User: The target is a bacterial restriction system protein Mrr-like N-terminal domain-containing protein: MKKTDLPDLVIEALRHLGGQDEIVPIARYIWERYEAQLKASGDLYYTWQYDIRWAAQKLQDSGTLLKTRRGARSIWKLT

The starting minibinder is: MRLSRRQRRRLVRRFRRAQRRARRRGMTVDQIIADVAGDFAEEIEDAGEQDYSDEFTQDLLDAIKEVLQ

Folding the sequences together gives this model.
Amino acid sequence: MKKTDLPDLVIEALRHLGGQDEIVPIARYIWERYEAQLKASGDLYYTWQYDIRWAAQKLQDSGTLLKTRRGARSIWKLT
Amino acid sequence: MRLSRRQRRRLVRRFRRAQRRARRRGMTVDQIIADVAGDFAEEIEDAGEQDYSDEFTQDLLDAIKEVLQ
């Protein structure tokens, strides 16, 4: 698994969670299903939680995801 | 851009604090990495300092690996 695989996983997580959620539930979904692959991915094992924020930015740049807020919390929403 | 010395010191402090907590609570290495990387990313984003370049990410990786050794 590589950093460039993460945008698809963020989309998968958001679809499972009903189209929008906070970052922690999204990260938990990815860990619960992809833990073994993350552990086997070398550098990504250490950085993947930071890298999903990169992934969200790429998805927003392409119009697939909108970063919004609920109070002080970031919400990632599929468009 | 690269990780600043201040950002690196904060990352190292978060790992050391998490390691002490893990010894008391029996947390796994996976939980320590996840907690610290996520908390650091949130702290950076709140400060408007987020940087997703390969240079920054490589420095972040190097700092995490250094602390875990």
């Amino acid at each position: 698994m590589k950093k460039t695989d993460l945008p698809d996983l963020v989309i998968e997580a958001l679809r499972h969670l009903g189209g929008q959620d906070e970052i922690v539930p999204i990260a938990r979904y990815i860990w619960e299903r992809y833990e073994a692959q993350l552990k086997a991915s070398g550098d990504l094992y250490y950085t993947w939680q930071y890298d999903i924020r990169w992934a969200a930015q790429k998805l927003q740049d392409s119009g697939t995801l909108l970063k919004t807020r609920r109070g002080a919390r970031s919400i990632w929403k599929l468009t | 851009m690269r990780l600043s010395r201040r950002q690196r010191r904060r990352l190292v402090r978060r790992f050391r604090r998490a390691q002490r907590r893990a010894r008391r609570r029996g947390m796994t290495v996976d939980q320590i990495i996840a907690d610290v990387a996520g908390d650091f990313a949130e702290e950076i984003e709140d400060a408007g300092e987020q940087d997703y370049s390969d240079e920054f990410t490589q420095d972040l990786l190097d700092a995490i690996k250094e602390v875990l050794q």

Where do they meet?

Reply: The binder's second and third helices, and the loop between them, cover a largely helical patch of the target, where Tyr45, Tyr46 and Tyr50 lie among charged residues such as Asp43, Asp51 and Arg53. All structures and binding effects here are computed, not measured.

User: How would binding shift if the binder took on F56R?

Reply: It would probably strengthen greatly, making this the baseline. In helix 3, arginine rests against target Tyr50 as phenylalanine did, and its positive charge may suit the aromatic ring. Elsewhere, binder Ala37 gains contact with target Gln49 and Tyr50, while binder Asp30 gives up bonds to target Lys39 and Tyr45 but escapes the like-charged Glu35.

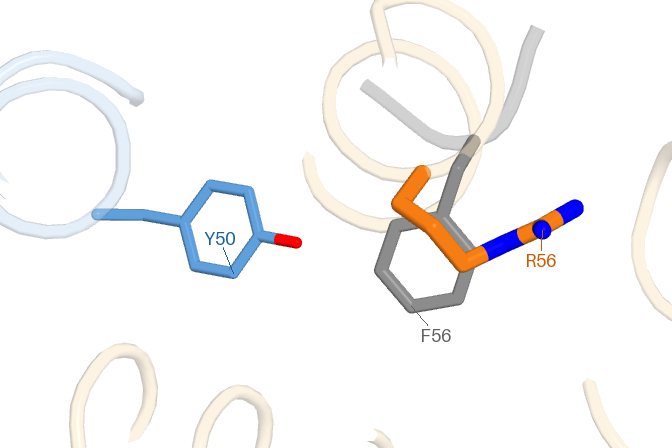
F56R beside target Tyr50, with the old side chain gray, the new one orange and the target blue. The close-ups each come from a single predicted structure, whose polar contacts are dashed; the discussion ignores those that don't recur across predictions.

User: Is Q50E an upgrade over that baseline?

Reply: No, it is a large predicted downgrade. Gln50, in the binder's loop, only grazes target Gln57 and Lys67, yet with glutamate no reliable complex emerges. Such faint contacts don't explain the loss.

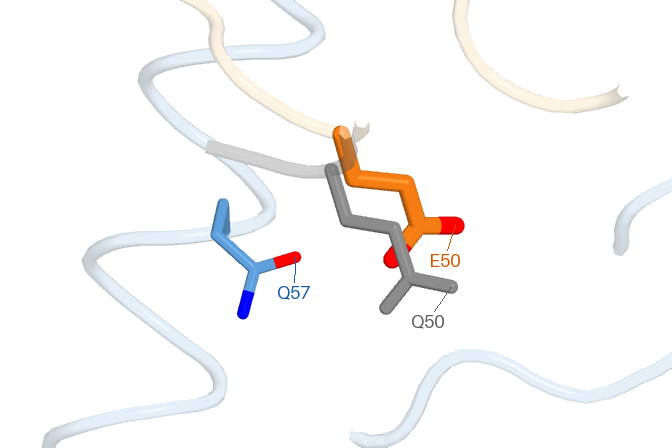
Q50E with target Gln57.

User: Do R25A, A37V and T57S together make a better or worse binder?

Reply: A much worse one, by prediction. Binder position 25, in helix 1, has no lasting target contact either way, and position 37, in helix 2, keeps its partners. In helix 3, Ser57 retains threonine's hydrogen bond to target Asp51 but trades target Lys3 and Thr47 for Tyr50. No single mutation can be blamed.

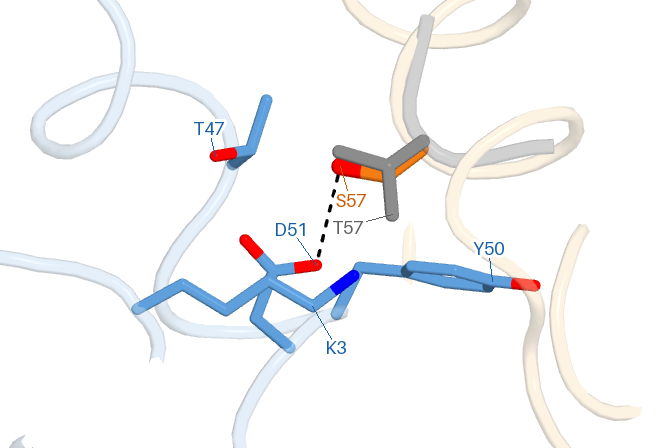
T57S with target Lys3, Thr47, Tyr50 and Asp51.

User: How would binding shift with A37V, Q50E and T57S?

Reply: It would probably stay about level, so the baseline stands. Binder Val37 still touches target Gln49 and Tyr50, Ser57 bonds to target Asp51, and Glu50 has no steady partner. The binder's own Asp51 gains a backbone hydrogen bond to target Tyr50. Q50E's cost apparently depends on its company.

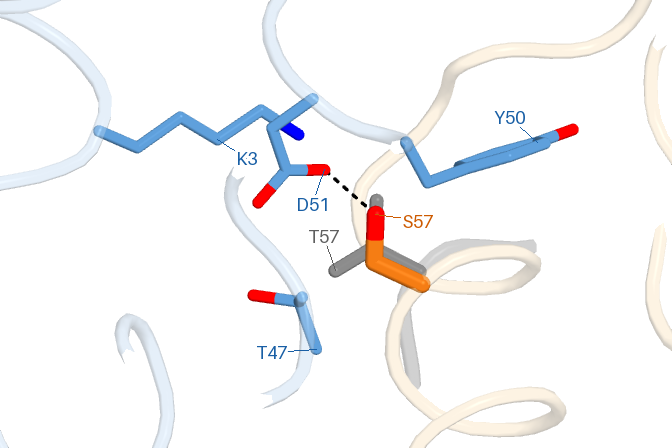
T57S among target Lys3, Thr47, Tyr50 and Asp51.

User: Is the trial combining T28S, A34S and I64L an upgrade?

Reply: No, it is a steep computed downgrade, with no dependable placement on the target. In the baseline, the binder's loop residue Thr28 makes no steady contact, Ala34 in helix 2 brushes target Gln49, and Ile64 in helix 3 leans on target Tyr46. Their effects can't be separated.

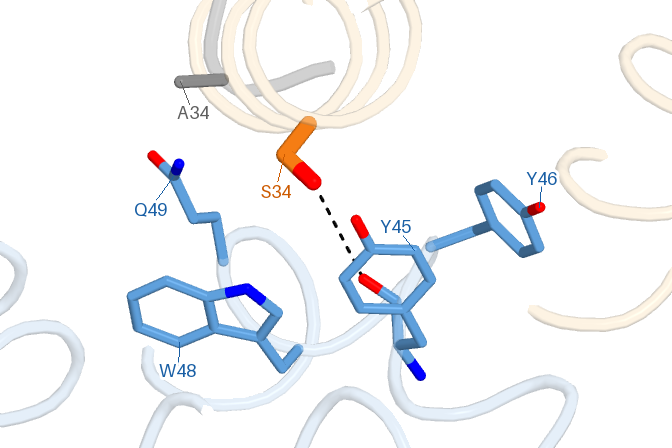
A34S with target Tyr45, Tyr46, Trp48 and Gln49.

User: Does I64V alone make a better or worse binder?

Reply: A worse one is predicted. Valine is a carbon shorter than isoleucine but still meets target Tyr46, so the contacts leave the decline unexplained.

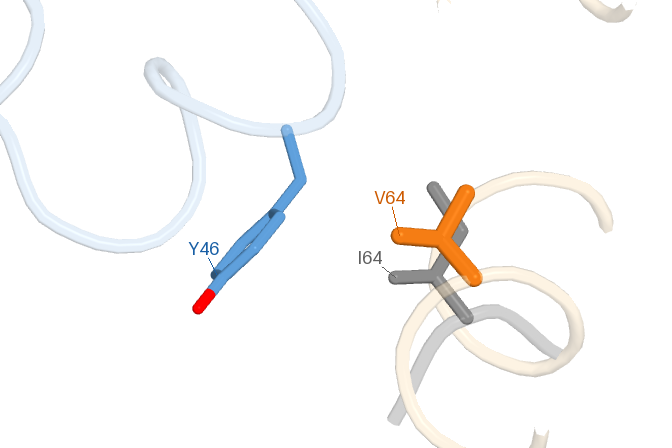
I64V beside target Tyr46.

User: How would binding respond to A41M?

Reply: It would likely weaken sharply. Binder Ala41, in helix 2, sits against target Tyr50 and Arg53, and methionine yields no convincing bound arrangement. There may be room only for a small side chain.

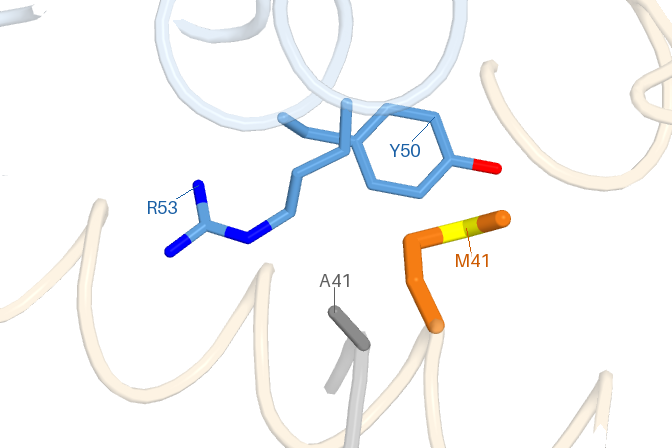
A41M with target Tyr50 and Arg53.

User: Are V29F, D30L and A41K an upgrade?

Reply: No, they are a large predicted downgrade, leaving the binder's placement uncertain. All lie in helix 2, where Val29 skimmed target Tyr45 and Asp30 touched target Trp31 and made a backbone hydrogen bond with Gln49. Crowding at binder position 41 would fit again, though this trial doesn't isolate it.

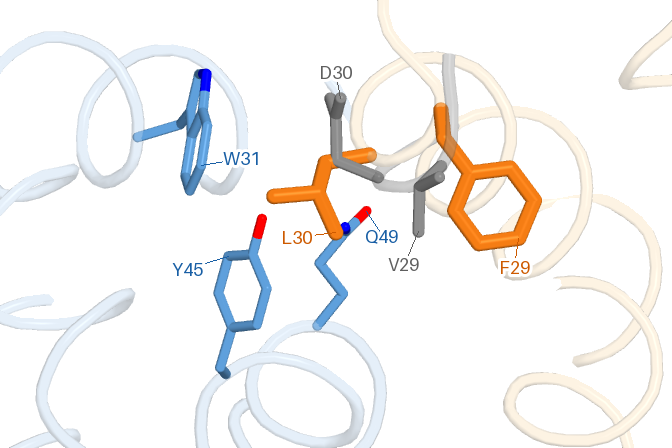
D30L and V29F with target Trp31, Tyr45 and Gln49.

User: Do D30F, T57K and I64M leave the binder better or worse?

Reply: Worse, as modelled. Binder Phe30 spreads over target Val24, Ala27, Arg28, Trp31, Trp48 and Gln49. Binder Lys57 forms a salt bridge with target Asp51 but approaches the positive Lys3, and Met64 stays on target Tyr46. Meanwhile binder Ile33 loses target Tyr46, and Arg56 loses target Tyr50. Those losses and the repulsion may outweigh the added packing.

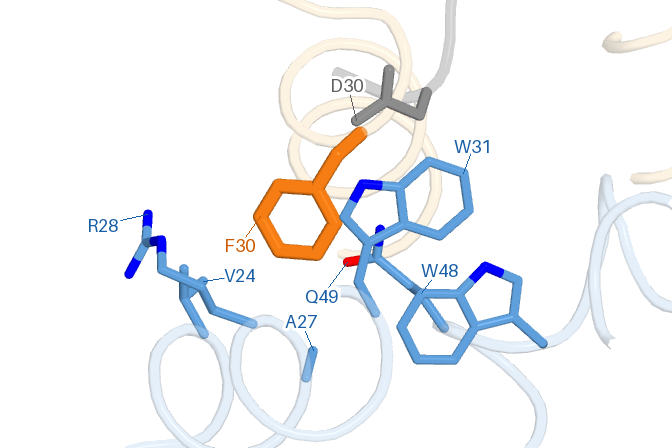
D30F with target Val24, Ala27, Arg28, Trp31, Trp48 and Gln49.

User: How would binding shift with G38F?

Reply: It would likely weaken. Binder Gly38, in helix 2, hardly reaches target Arg53, whereas phenylalanine presses against target Ile23, Val24 and Arg53. However, binder Asp30 loses its backbone bond with target Gln49, so the ring may nudge the helix out of place.

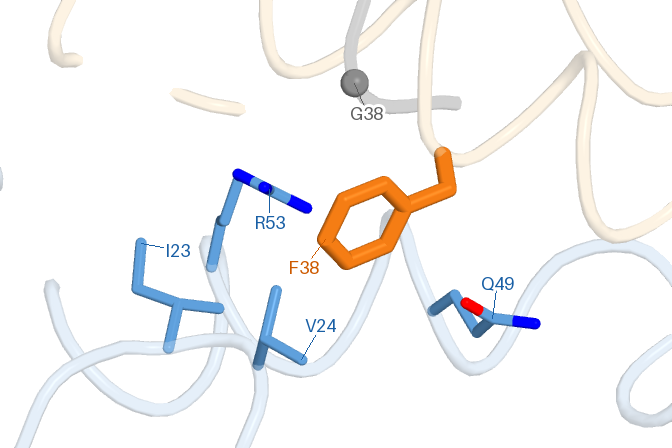
G38F with target Ile23, Val24, Gln49 and Arg53.

User: Is G38Q an upgrade?

Reply: Yes, it is a predicted upgrade and joins F56R in the baseline. Glutamine turns glycine's faint contact with target Arg53 into a hydrogen bond, plausibly because its amide can accept one from arginine. Binder Asp30 also regains target Lys39 and Tyr45, while Ala37 eases away from target Gln49 and Tyr50.

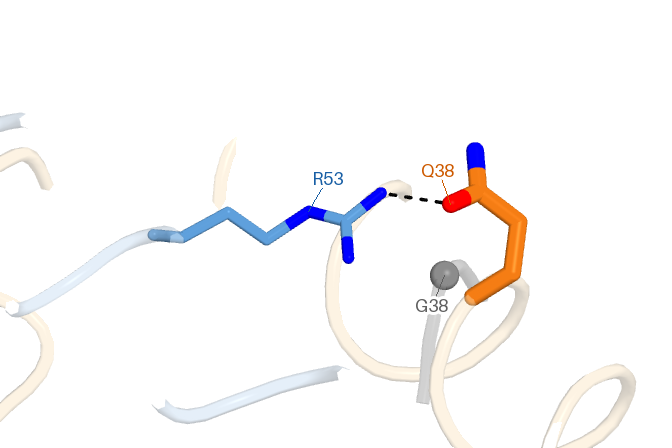
G38Q beside target Arg53.

User: Do D30E, Q38M and T57I make a better or worse binder?

Reply: A far worse one is expected, with no trustworthy complex. Methionine can't reproduce binder Gln38's bond to target Arg53, nor isoleucine Thr57's bond to target Asp51, and glutamate lengthens the acid paired with target Lys39. Any of these could contribute.

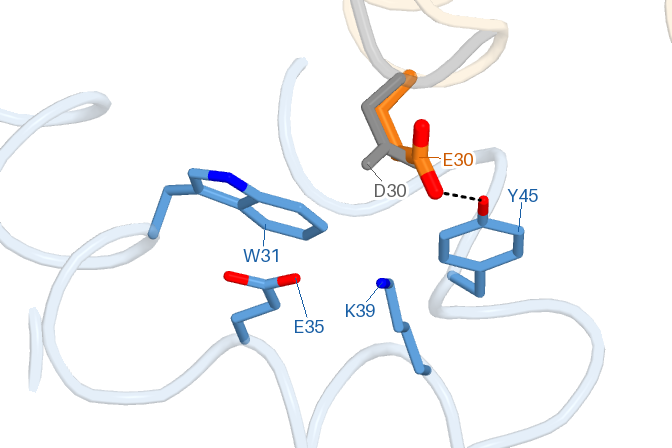
D30E with target Trp31, Glu35, Lys39 and Tyr45.

User: How would binding change with Q50E, T57S and I64A?

Reply: It would probably strengthen, and all three enter the baseline. Binder Glu50 loses a glancing contact with target Gln57, Ser57 moves from target Thr47 to Tyr50 while holding target Asp51, and Ala64 still touches target Tyr46. Binder Asp51 gains a backbone bond to target Tyr50 and a salt bridge with Lys67. The loop may be better seated, but credit belongs to the set.

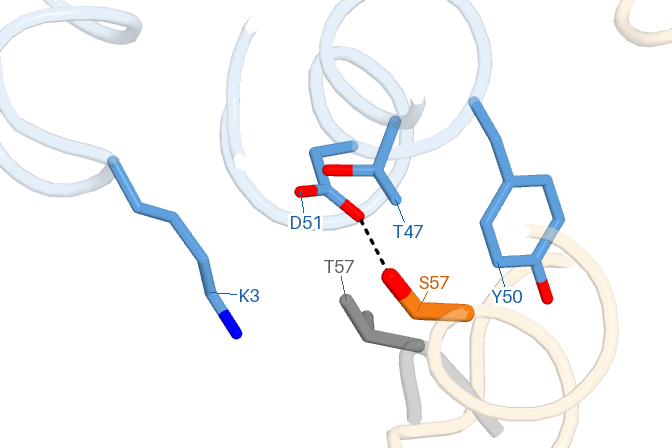
T57S near target Lys3, Thr47, Tyr50 and Asp51.

User: Is R25A by itself an upgrade?

Reply: No, it is a computed downgrade. Neither side chain holds on to the target, so the effect is presumably indirect. Binder Asp30 swaps its bonds to target Lys39 and Tyr45 for a backbone bond with Gln49, but that also happens with F56R, so it is a poor explanation.

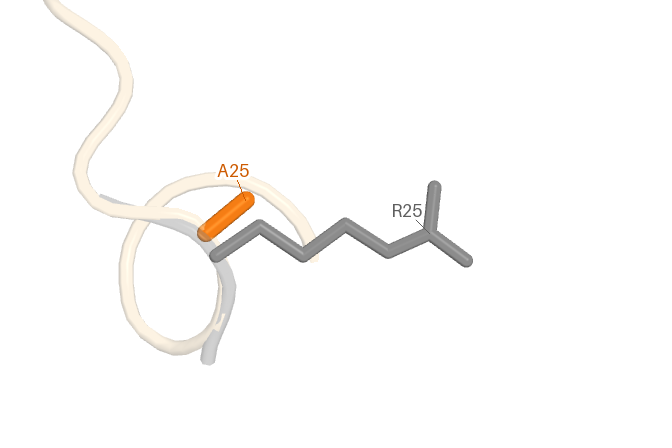
R25A, with the old binder laid onto the new pose and no target residue close enough to draw.

User: Do I32A, A37V and Q38G make a better or worse binder?

Reply: A better one, by prediction, and it becomes the baseline. With these helix 2 mutations the binder shifts on the target. Position 32 still has no steady contact, Val37 lies against target Tyr46 where alanine only grazed Gln49, and returning to Gly38 gives up target Val24 and Arg53. Binder Asp30 leaves target Trp31, Glu35 and Lys39 to hydrogen-bond with Tyr46, and binder Ala34 settles on target Tyr45. A closer fit around the tyrosines may repay the lost bonds.

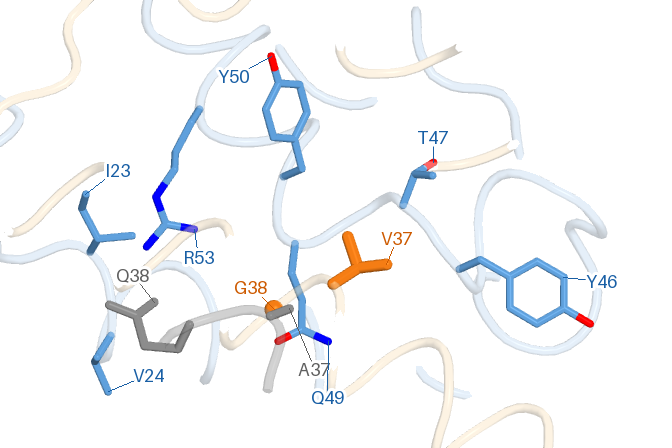
A37V and Q38G with target residues including Val24, Tyr46, Gln49 and Arg53.

User: How would binding shift with D51Q?

Reply: It would likely weaken greatly, so the baseline stays. Asp51 in the binder's loop hydrogen-bonds to target Gln57, whereas glutamine merely brushes target Tyr50. Binder Asp30 also loses target Tyr46, and Ala34 loses target Tyr45, suggesting that the short, acidic side chain helps hold the whole arrangement.

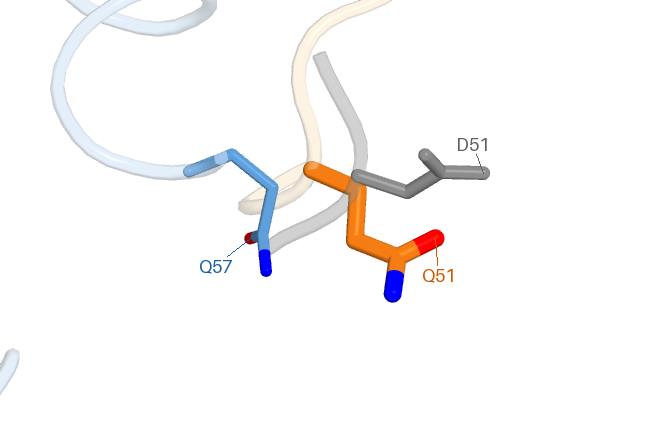
D51Q beside target Gln57.

User: Which design comes out best overall?

Reply: The one carrying I32A, A37V, Q50E, F56R, T57S and I64A. It is predicted to bind far better than the start, with a confidently modelled interface: MRLSRRQRRRLVRRFRRAQRRARRRGMTVDQAIADVVGDFAEEIEDAGEEDYSDERSQDLLDAAKEVLQ

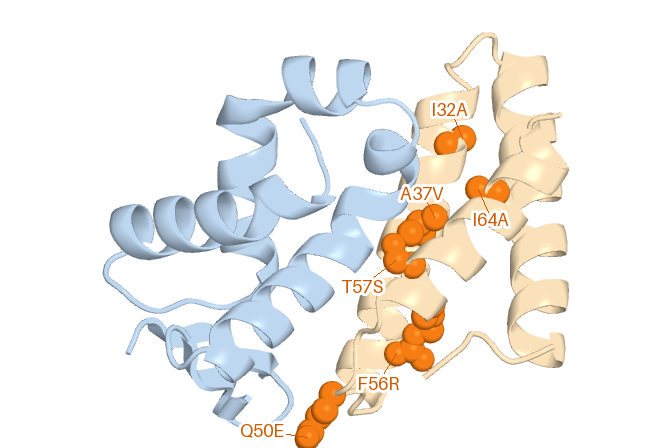
The final complex, with the target pale blue, the binder pale orange and side chains that differ from the start as orange spheres.

User: What does this target want from a binder?

Reply: The predictions favor covering its tyrosines. Target Tyr50 takes binder Ala41, Tyr52, Arg56, Ser57 and Leu60, with arginine much preferred to phenylalanine at 56. Target Tyr46 takes the binder's aliphatic Ile33, Val37, Leu61 and Leu68, plus a hydrogen bond from Asp30. Target Tyr45 meets binder Asp30, Gln31 and Ala34.

Around that core, they favor matched polar groups: binder Asp51 for target Gln57, and a small hydroxyl side chain at binder position 57 for target Asp51. Salt bridges join binder Glu45 to target Arg53 and Arg69, binder Asp54 to target Lys3, and binder Lys65 to target Asp43, though no trial mutates those binder residues.

In the binder, they disfavor a long side chain at 41, phenylalanine at 38, glutamine at 51 and alanine in place of Arg25. Extra contact alone is no guarantee of predicted gain, and mutations that succeed together are best kept together, since Q50E alone fares badly.